The target is a bacterial protein annotated as an RNA signal recognition particle protein, and the sequence used may be just one domain of it. The site lies toward its C-terminal end, on a surface made of helical segments, loops and a strand. The binder was a 113-residue nanobody, numbered sequentially along the chain rather than by an antibody scheme.

Target sequence: MSYVDFFALPLPKGNEERYRQMAEIFKTVMREHGLLRYCEAVADDVPRGEVTDFYRAVAATEEETVVAAYALWPDKETRDLAWQRGMQDPRFGGPDEFASVFDGKRMFWGGFKPIVEYEAEQAK

Starting nanobody: QVQLQESGGGLVQAGGSLRLSCAASGNTDSLYHMGWYRQAPGKEREFVAAINRDGLAGYADSVKGRFTISRDNAKNTVYLQMNSLKPEDTAVYYCASIFKGYWGQGTQVTVSS

Co-folded model of the target and the binder:
């Protein structure tokens, strides 16, 4: 059964390139440990809600945008070991580097079990 | 808010052992990935060990086999057992919430030859 991590975080608008570089490192490291699919996406057409929305969920300011991201794994065991091994990797950043790019106190994330999946075949 | 407080540092002879503790207080439910980092004088802070809420641990190559990270979720405390200490392990050791950006104030470990 596949397994997915979802993330949301506020990102200072001037830090998008720094964040992209950080995400490229994450992708490179985790591909070595069974990562199947990975996406980091910056808000483009994100609606405001009456009760909640992506902006309120991460307490984004007017000077910030929102990133939503996911990582797909073959199973939870592979995902757990990938995080363990990735955290040991010298290329993987630490708290100071993360804090220089975005406010981790307002980031949230978690692991989820997919209940419906679909992947379109590539057009011929 | 979360506060992290390290303890257990001190002076020890090479080959000795120390156990560091990191007590977390405040709104600790959000603390998932916890880690130990260290900084020697004139050097950058470096990764030592990390542990997730379920107890899966990872280590820097320089400490594998000598250090053990563990946690007691009932006490909101993370530990670093340091065995076979070397002068090169001399540093201020910091506890951190890796992705949430909380740091302790550090505890000094000094290993004499």
């Amino acid at each position: 059964m596949s397994y997915v991590d979802f993330f949301a975080l506020p990102l200072p608008k001037g830090n998008e390139e720094r964040y992209r570089q950080m995400a490229e490192i994450f992708k490179t490291v985790m591909r070595e440990h069974g990562l199947l699919r990975y996406c980091e996406a910056v808000a483009d057409d994100v609606p405001r809600g009456e009760v909640t929305d992506f902006y309120r969920a991460v307490a984004a300011t007017e000077e910030e945008t929102v990133v939503a991201a996911y990582a797909l794994w073959p199973d939870k065991e592979t995902r757990d070991l990938a995080w363990q091994r990735g955290m040991q990797d010298p290329r993987f950043g630490g708290p100071d580097e993360f804090a220089s790019v975005f406010d981790g106190k307002r980031m949230f994330w978690g692991g989820f079990k997919p209940i419906v999946e679909y992947e379109a075949e590539q057009a011929k | 808010q979360v506060q992290l407080q390290e303890s257990g540092g001190g002076l020890v002879q090479a080959g000795g052992s120390l156990r560091l503790s990191c007590a977390a207080s405040g709104n600790t439910d959000s603390l998932y990935h916890m880690g130990w980092y260290r900084q020697a004088p004139g050097k950058e802070r470096e990764f030592v060990a990390a542990i997730n809420r379920d107890g899966l641990a990872g280590y820097a190559d320089s400490v594998k086999g000598r250090f053990t990270i563990s946690r007691d979720n009932a006490k909101n405390t993370v530990y670093l057992q340091m065995n076979s200490l070397k002068p090169e392990d001399t540093a201020v050791y910091y506890c951190a919430s890796i992705f949430k950006g909380y740091w302790g104030q550090g505890t000094q470990v000094t290993v004499s030859s």

Every structure here was predicted, and every outcome was computed from those structures rather than measured. Each trial was built on, and compared with, the best design up to that point, which I call the template.

Trial 1 made L56Y/Y59N in CDR2, and the modelled interaction got weaker. In the template, L56 lay against the target's D80, while Y59 made a backbone hydrogen bond with the target's Q88. The mutations put a bulkier ring at one position and removed a ring from the other. The variant could not be placed confidently on the target, so neither change could be singled out, and both were dropped.

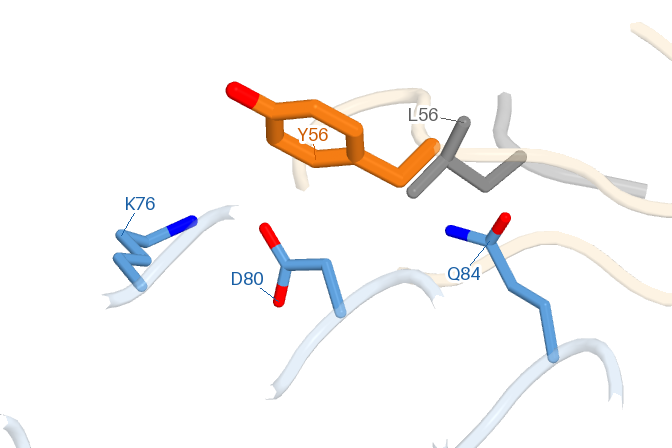
L56Y near target K76, D80 and Q84, with the old side chain in gray, the new one in orange and the target's residues in blue. These views use one predicted model apiece and draw its polar contacts as dashes; the text counts only contacts that most of the models share.

Trial 2 tried Y102S in CDR3, for a predicted loss. The tyrosine had rested on the target's K105, and an aromatic ring is a good partner for the long aliphatic stem of a lysine. Serine is probably too short to stand in for it, although the model gave no reliable complex to confirm that. Y102 stayed.

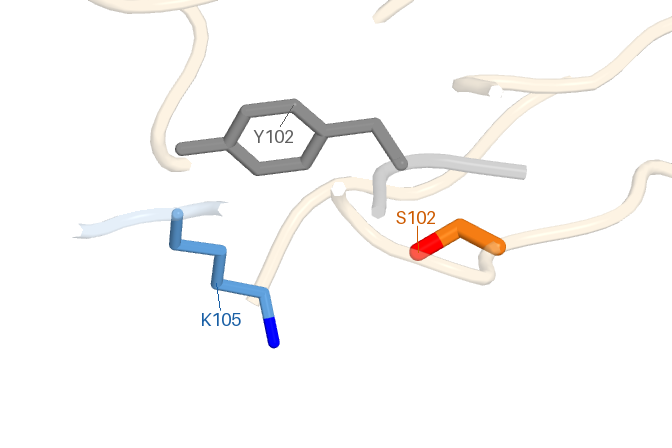
Y102S beside target K105.

With Y32G/L56Q, trial 3 came out behind in the prediction. Y32 in CDR1 had leaned on the target's W109, and glycine left no side chain to do so. Glutamine meanwhile made position 56, next to the target's D80, more polar. Either could have cost some packing, but the binding mode was too uncertain to tell, and the template was unchanged.

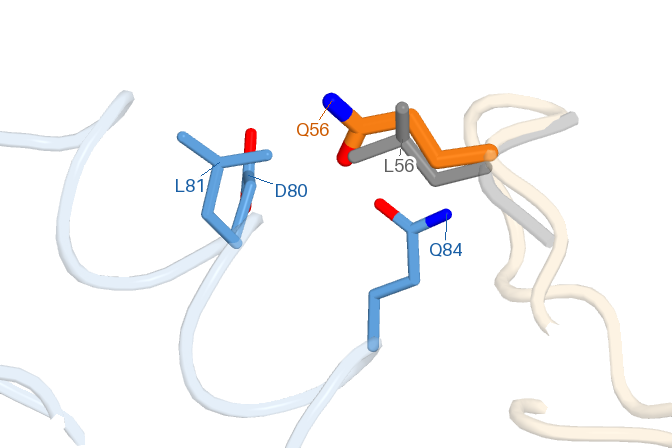
L56Q with target D80, L81 and Q84.

Predicted affinity fell in trial 4, which combined D54E/Y59W in CDR2. D54 had mixed surroundings, forming a salt bridge with the target's K76 while sitting close to the like charge of its D80. Glutamate kept that negative charge on a longer arm, and tryptophan enlarged the residue bonded to the target's Q88. No trustworthy arrangement emerged to explain the result, and neither mutation was kept.

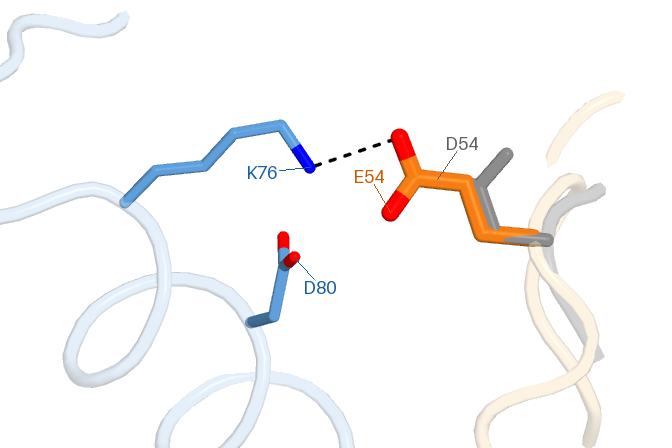
D54E with target K76 and D80.

Trial 5, G58R/Y102F, was expected to hurt binding. G58 in CDR2 had only grazed the target's Q84 and Q88, so a long arginine may have had trouble fitting beside that helix. Phenylalanine retained the ring that had met the target's K105 but lost the hydroxyl. Without a dependable model of the complex, crowding remained a guess, and the starting design was still the template.

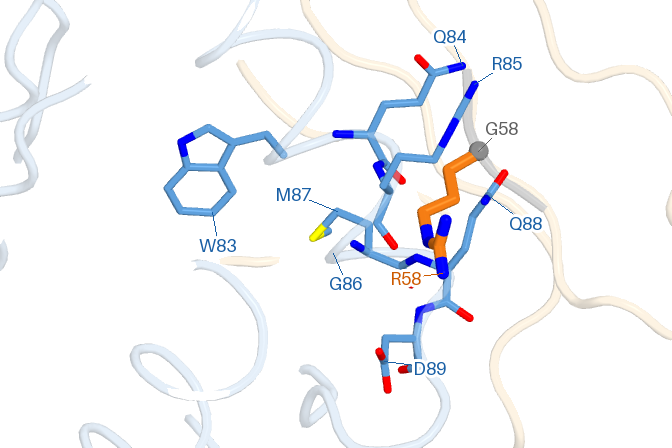
G58R, laid onto the earlier design's pose, with target residues W83 through D89.

Trial 6 introduced D54H/L56M and produced a large predicted gain. H54 made no steady contact with the target, so both the salt bridge to K76 and the close approach to D80 were gone. M56 reached the target's D80, L81 and Q84, where leucine had met only D80. Elsewhere, the binder's I98 picked up the target's P95, and framework residue F47 lost touch with the target's M87.

A plausible reading is that flexible, unbranched methionine lay along the helix more fully, while removing the aspartate relieved some repulsion. The two mutations arrived together, so the credit could not be divided. Both went into the new template.

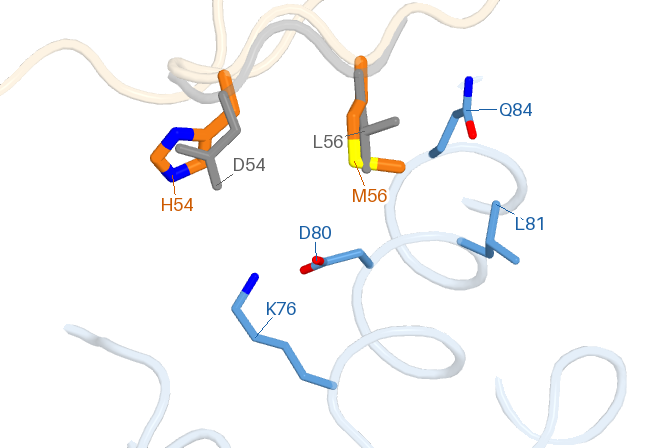
L56M and D54H with target K76, D80, L81 and Q84.

In trial 7, H33F in CDR1 made the modelled interaction stronger. Histidine had touched the target's W109, whereas phenylalanine contacted W83 and M87 as well. Those tryptophan and methionine side chains offer a largely nonpolar surface, which a nonpolar ring probably covered better in this setting. The binder's I98 gave up its contact with P95, but the design still advanced, and F33 was carried forward.

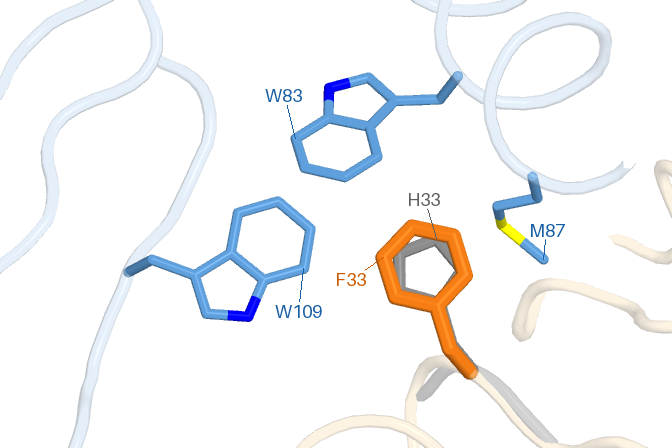
H33F with target W83, M87 and W109.

Trial 8 changed CDR3 with I98S, and predicted affinity fell sharply. The isoleucine had been nestled against the target's F98 (the shared number is a coincidence). A small hydroxyl-bearing side chain would leave much of that aromatic surface uncovered, which may be why the variant no longer found a convincing place on the target. As a single mutation, this was direct evidence in favor of I98, which was retained.

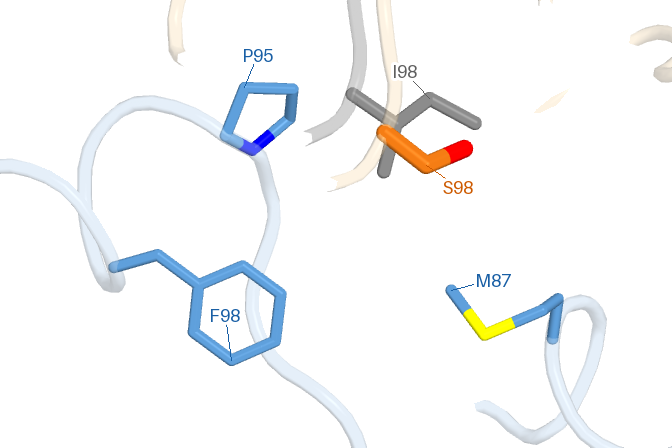
I98S with target M87, P95 and F98.

A57V/F99Y, in trial 9, came out far behind in the prediction. A57 in CDR2 had made a backbone hydrogen bond with the target's Q84. F99 in CDR3 had sat among the target's W83, F92, F98 and M107, a thoroughly hydrophobic group. Tyrosine would push a hydroxyl into that space, perhaps with no room or hydrogen-bonding partner, while valine added bulk near the helix. The complex was too uncertain to test either idea, and both mutations were discarded.

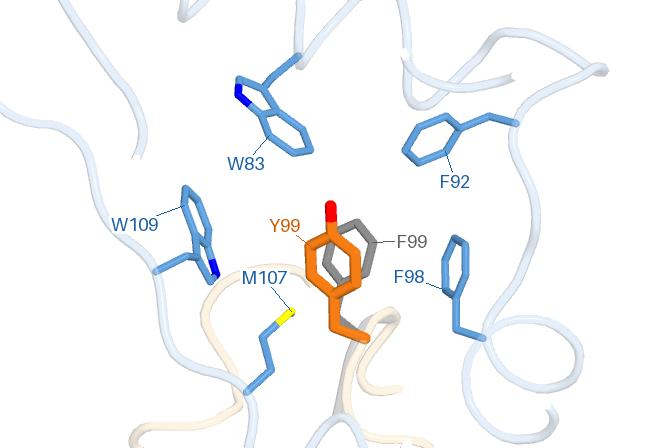
F99Y, laid onto the earlier design's pose, with target W83, F92, F98, M107 and W109.

Trial 10 paired D29R/F33H in CDR1 and left predicted affinity about level. Position 29 had no lasting contact with the target as either aspartate or arginine. The restored H33 touched the target's W83 and W109 but not M87. Given trial 7, undoing the phenylalanine might have been expected to cost something, and the contacts did not explain why it did not here. The template kept D29 and F33.

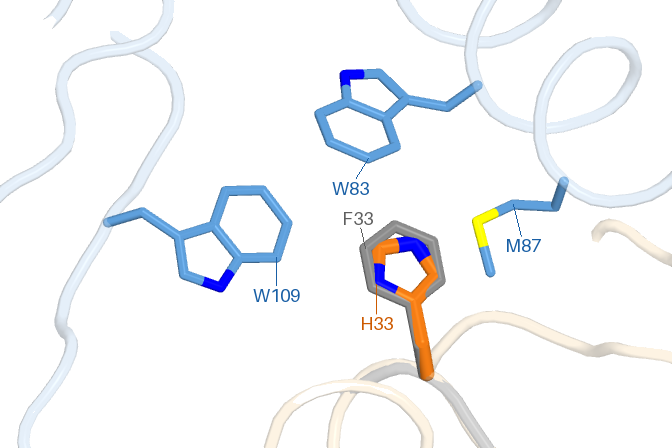
F33H with target W83, M87 and W109.

Trial 11 made F33H/A50V and came out ahead in the prediction. This time H33 contacted the target's M87 and W109, giving up W83. Position 50 in CDR2 touched M87 both before and after, but valine's extra methyl groups presumably filled the space beside the methionine more snugly.

With histidine back at 33, this design differed from the trial 6 template only by A50V, and it beat a design that had already beaten that template. That pointed to valine as the useful change, without showing whether histidine or phenylalanine was its better companion. H33 and V50 entered the template.

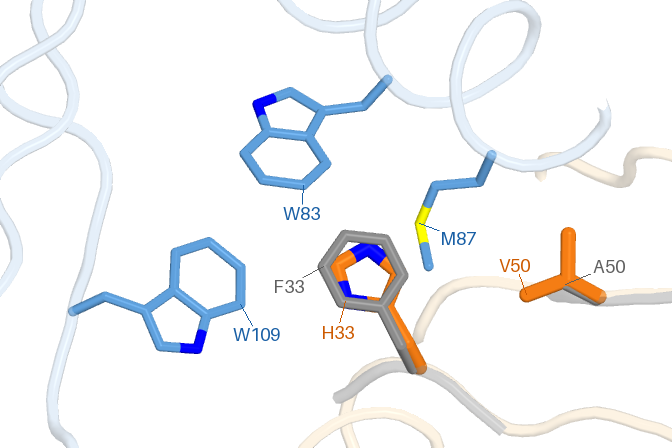
F33H and A50V with target W83, M87 and W109.

Trial 12 tested A57V alone, and the modelled interaction weakened. The backbone hydrogen bond with the target's Q84 survived, so the contacts gave no clear cause. A beta-branched side chain may simply have sat less comfortably in this part of CDR2. The loss was smaller than in trial 9, hinting that F99Y had done damage of its own, though the templates differed. A57 remained.

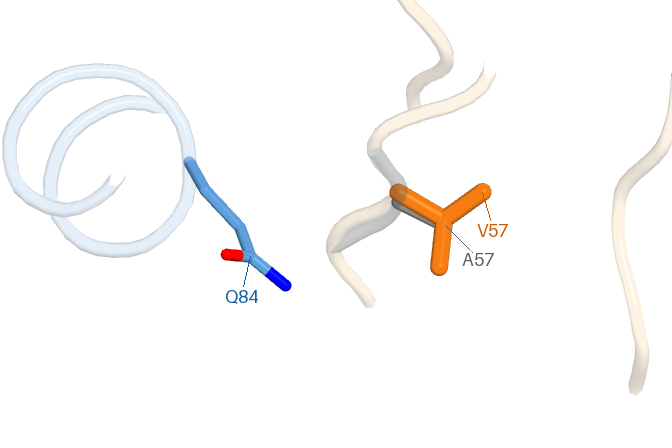
A57V beside target Q84.

For G58A/Y59D, trial 13 returned a large predicted loss. A58 pressed against the target's Q84 and Q88, which glycine had only brushed, and D59 preserved the backbone hydrogen bond with Q88. On contacts alone the variant looked no poorer. The added methyl may have crowded the helix, or trading an aromatic ring for a carboxylate may have been costly. Neither mutation was adopted.

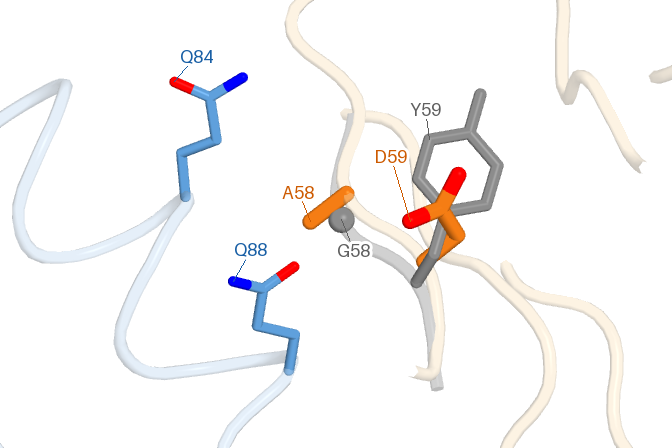
G58A and Y59D with target Q84 and Q88.

The modelled interaction became much weaker in trial 14, with V50M/G58S. V50 had fitted against the target's M87, and G58 had lain at the edge of Q84 and Q88. Both replacements were larger, so they may have overfilled the space between CDR2 and the helix. No credible pose was available to check this, and the template held.

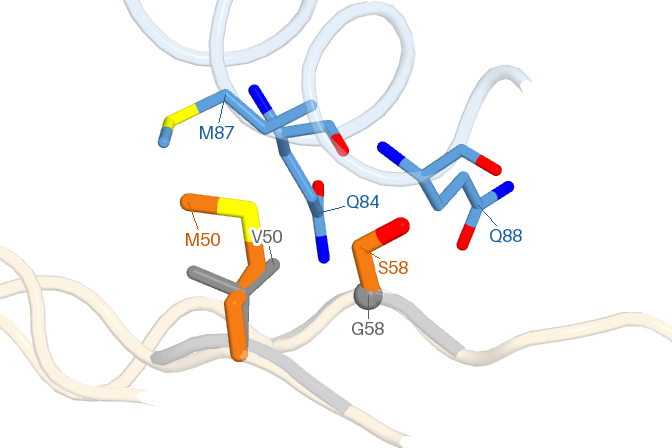
V50M and G58S, laid onto the earlier design's pose, with target Q84, M87 and Q88.

Trial 15 brought in Y59W/I98L, and predicted affinity dropped. W59 kept the backbone hydrogen bond with the target's Q88. L98 retained isoleucine's contacts with the target's M87 and F98 and extended to G94 and P95, but the binder's neighboring F99 lost M87. Leucine's different branching may have disturbed the fit of CDR3, though tryptophan could also have been responsible, having appeared in the losing pair of trial 4. Both were left out.

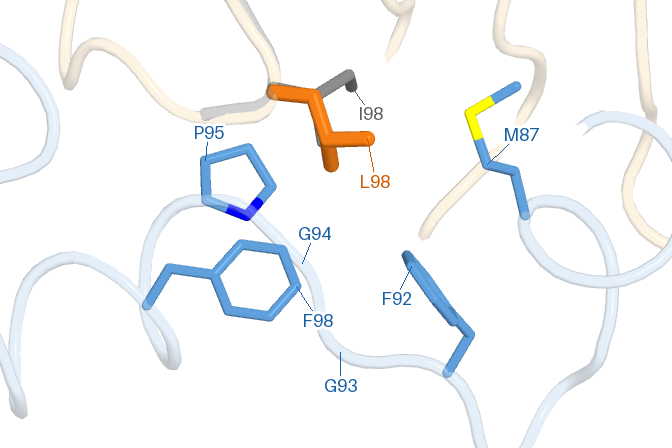
I98L with target M87, F92, G93, G94, P95 and F98.

Trial 16, M56N/Y59Q, was expected to hurt considerably. Methionine had stretched across the target's D80, L81 and Q84, whereas the shorter, polar asparagine held no steady contact at all. Q59 maintained the backbone hydrogen bond with Q88, and the binder's H33 gained the target's W83. The lost packing at 56 was the most visible explanation, but the missing tyrosine may have contributed. The template did not change.

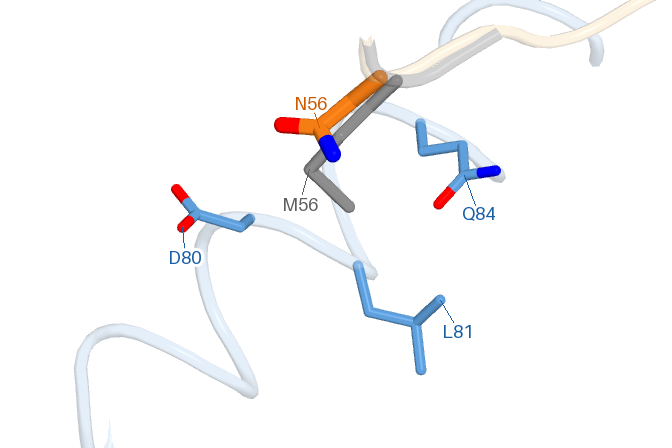
M56N with target D80, L81 and Q84.

Trial 17 combined Y32G/I98Q and fell well behind in the prediction. G32 lost the contact with the target's W109. Q98 still touched the target's M87, reached G94 and P95, and hydrogen-bonded to the backbone of G93, but it no longer met F98. The new polar bond apparently did not make up for leaving aromatic surfaces less covered. Neither mutation was carried forward.

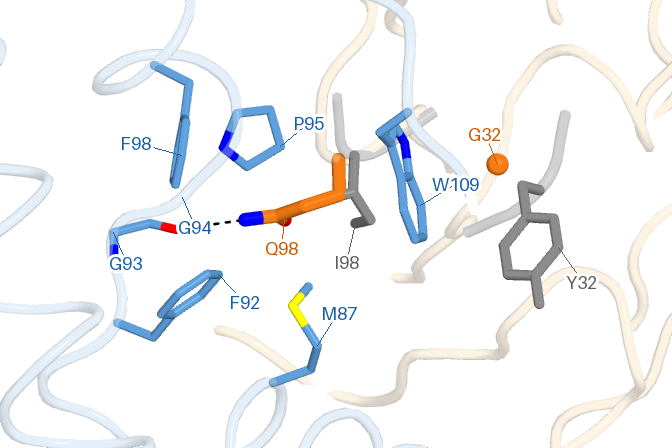
I98Q and Y32G with target M87, F92, G93, G94, P95, F98 and W109.

The best design overall was the one from trial 11, carrying A50V/D54H/L56M relative to the start. It came out far ahead of the starting nanobody in the prediction, with a confidently modelled interface.

Final nanobody: QVQLQESGGGLVQAGGSLRLSCAASGNTDSLYHMGWYRQAPGKEREFVAVINRHGMAGYADSVKGRFTISRDNAKNTVYLQMNSLKPEDTAVYYCASIFKGYWGQGTQVTVSS

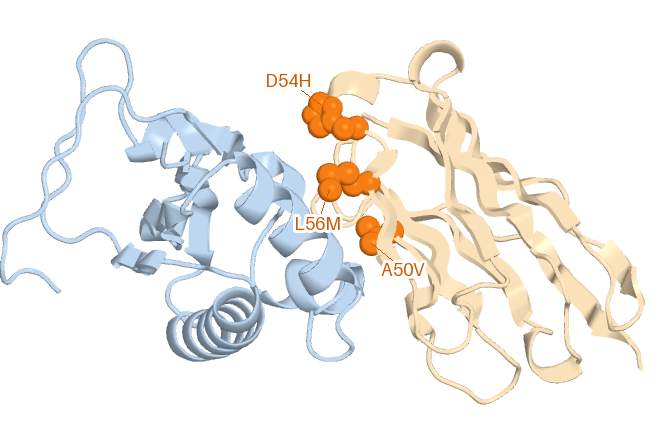
The whole final complex, with the target in pale blue, the binder in pale orange and the side chains that differ from the start as orange spheres.

Taken together, the predictions favored a closely fitted hydrophobic center. The binder's F99 sat among the target's W83, M87, F92, F98 and M107, with I98 beside it on M87 and F98. Valine at 50 suited the target's M87 better than alanine. Y32 and H33 covered the target's W109, and phenylalanine also worked at 33. Along the helix, the favored combination was methionine at 56 with histidine in place of the acid at 54, followed by small A57 and G58, then Y59.

Around that center, the binder's Y102 lay on the target's K105, and K100 hydrogen-bonded with K105 and the backbone of M107. Framework residues took part too, although they were never varied: Y37 and W103 met the target's P95, F47 met Q88, and R45 and W103 made polar contacts with D96.

The clearest things to avoid, from single mutations, were serine at 98 or 102 and valine at 57. Designs also lost in the prediction whenever they carried glycine at 32, methionine at 50, tyrosine, glutamine or asparagine at 56, leucine or glutamine at 98, tyrosine at 99, or any replacement tried at 58 or 59. Those were all tested in pairs, so they are weaker warnings. Extra contacts alone did not make a design better, and the predictions favored nonpolar side chains of the right size and shape.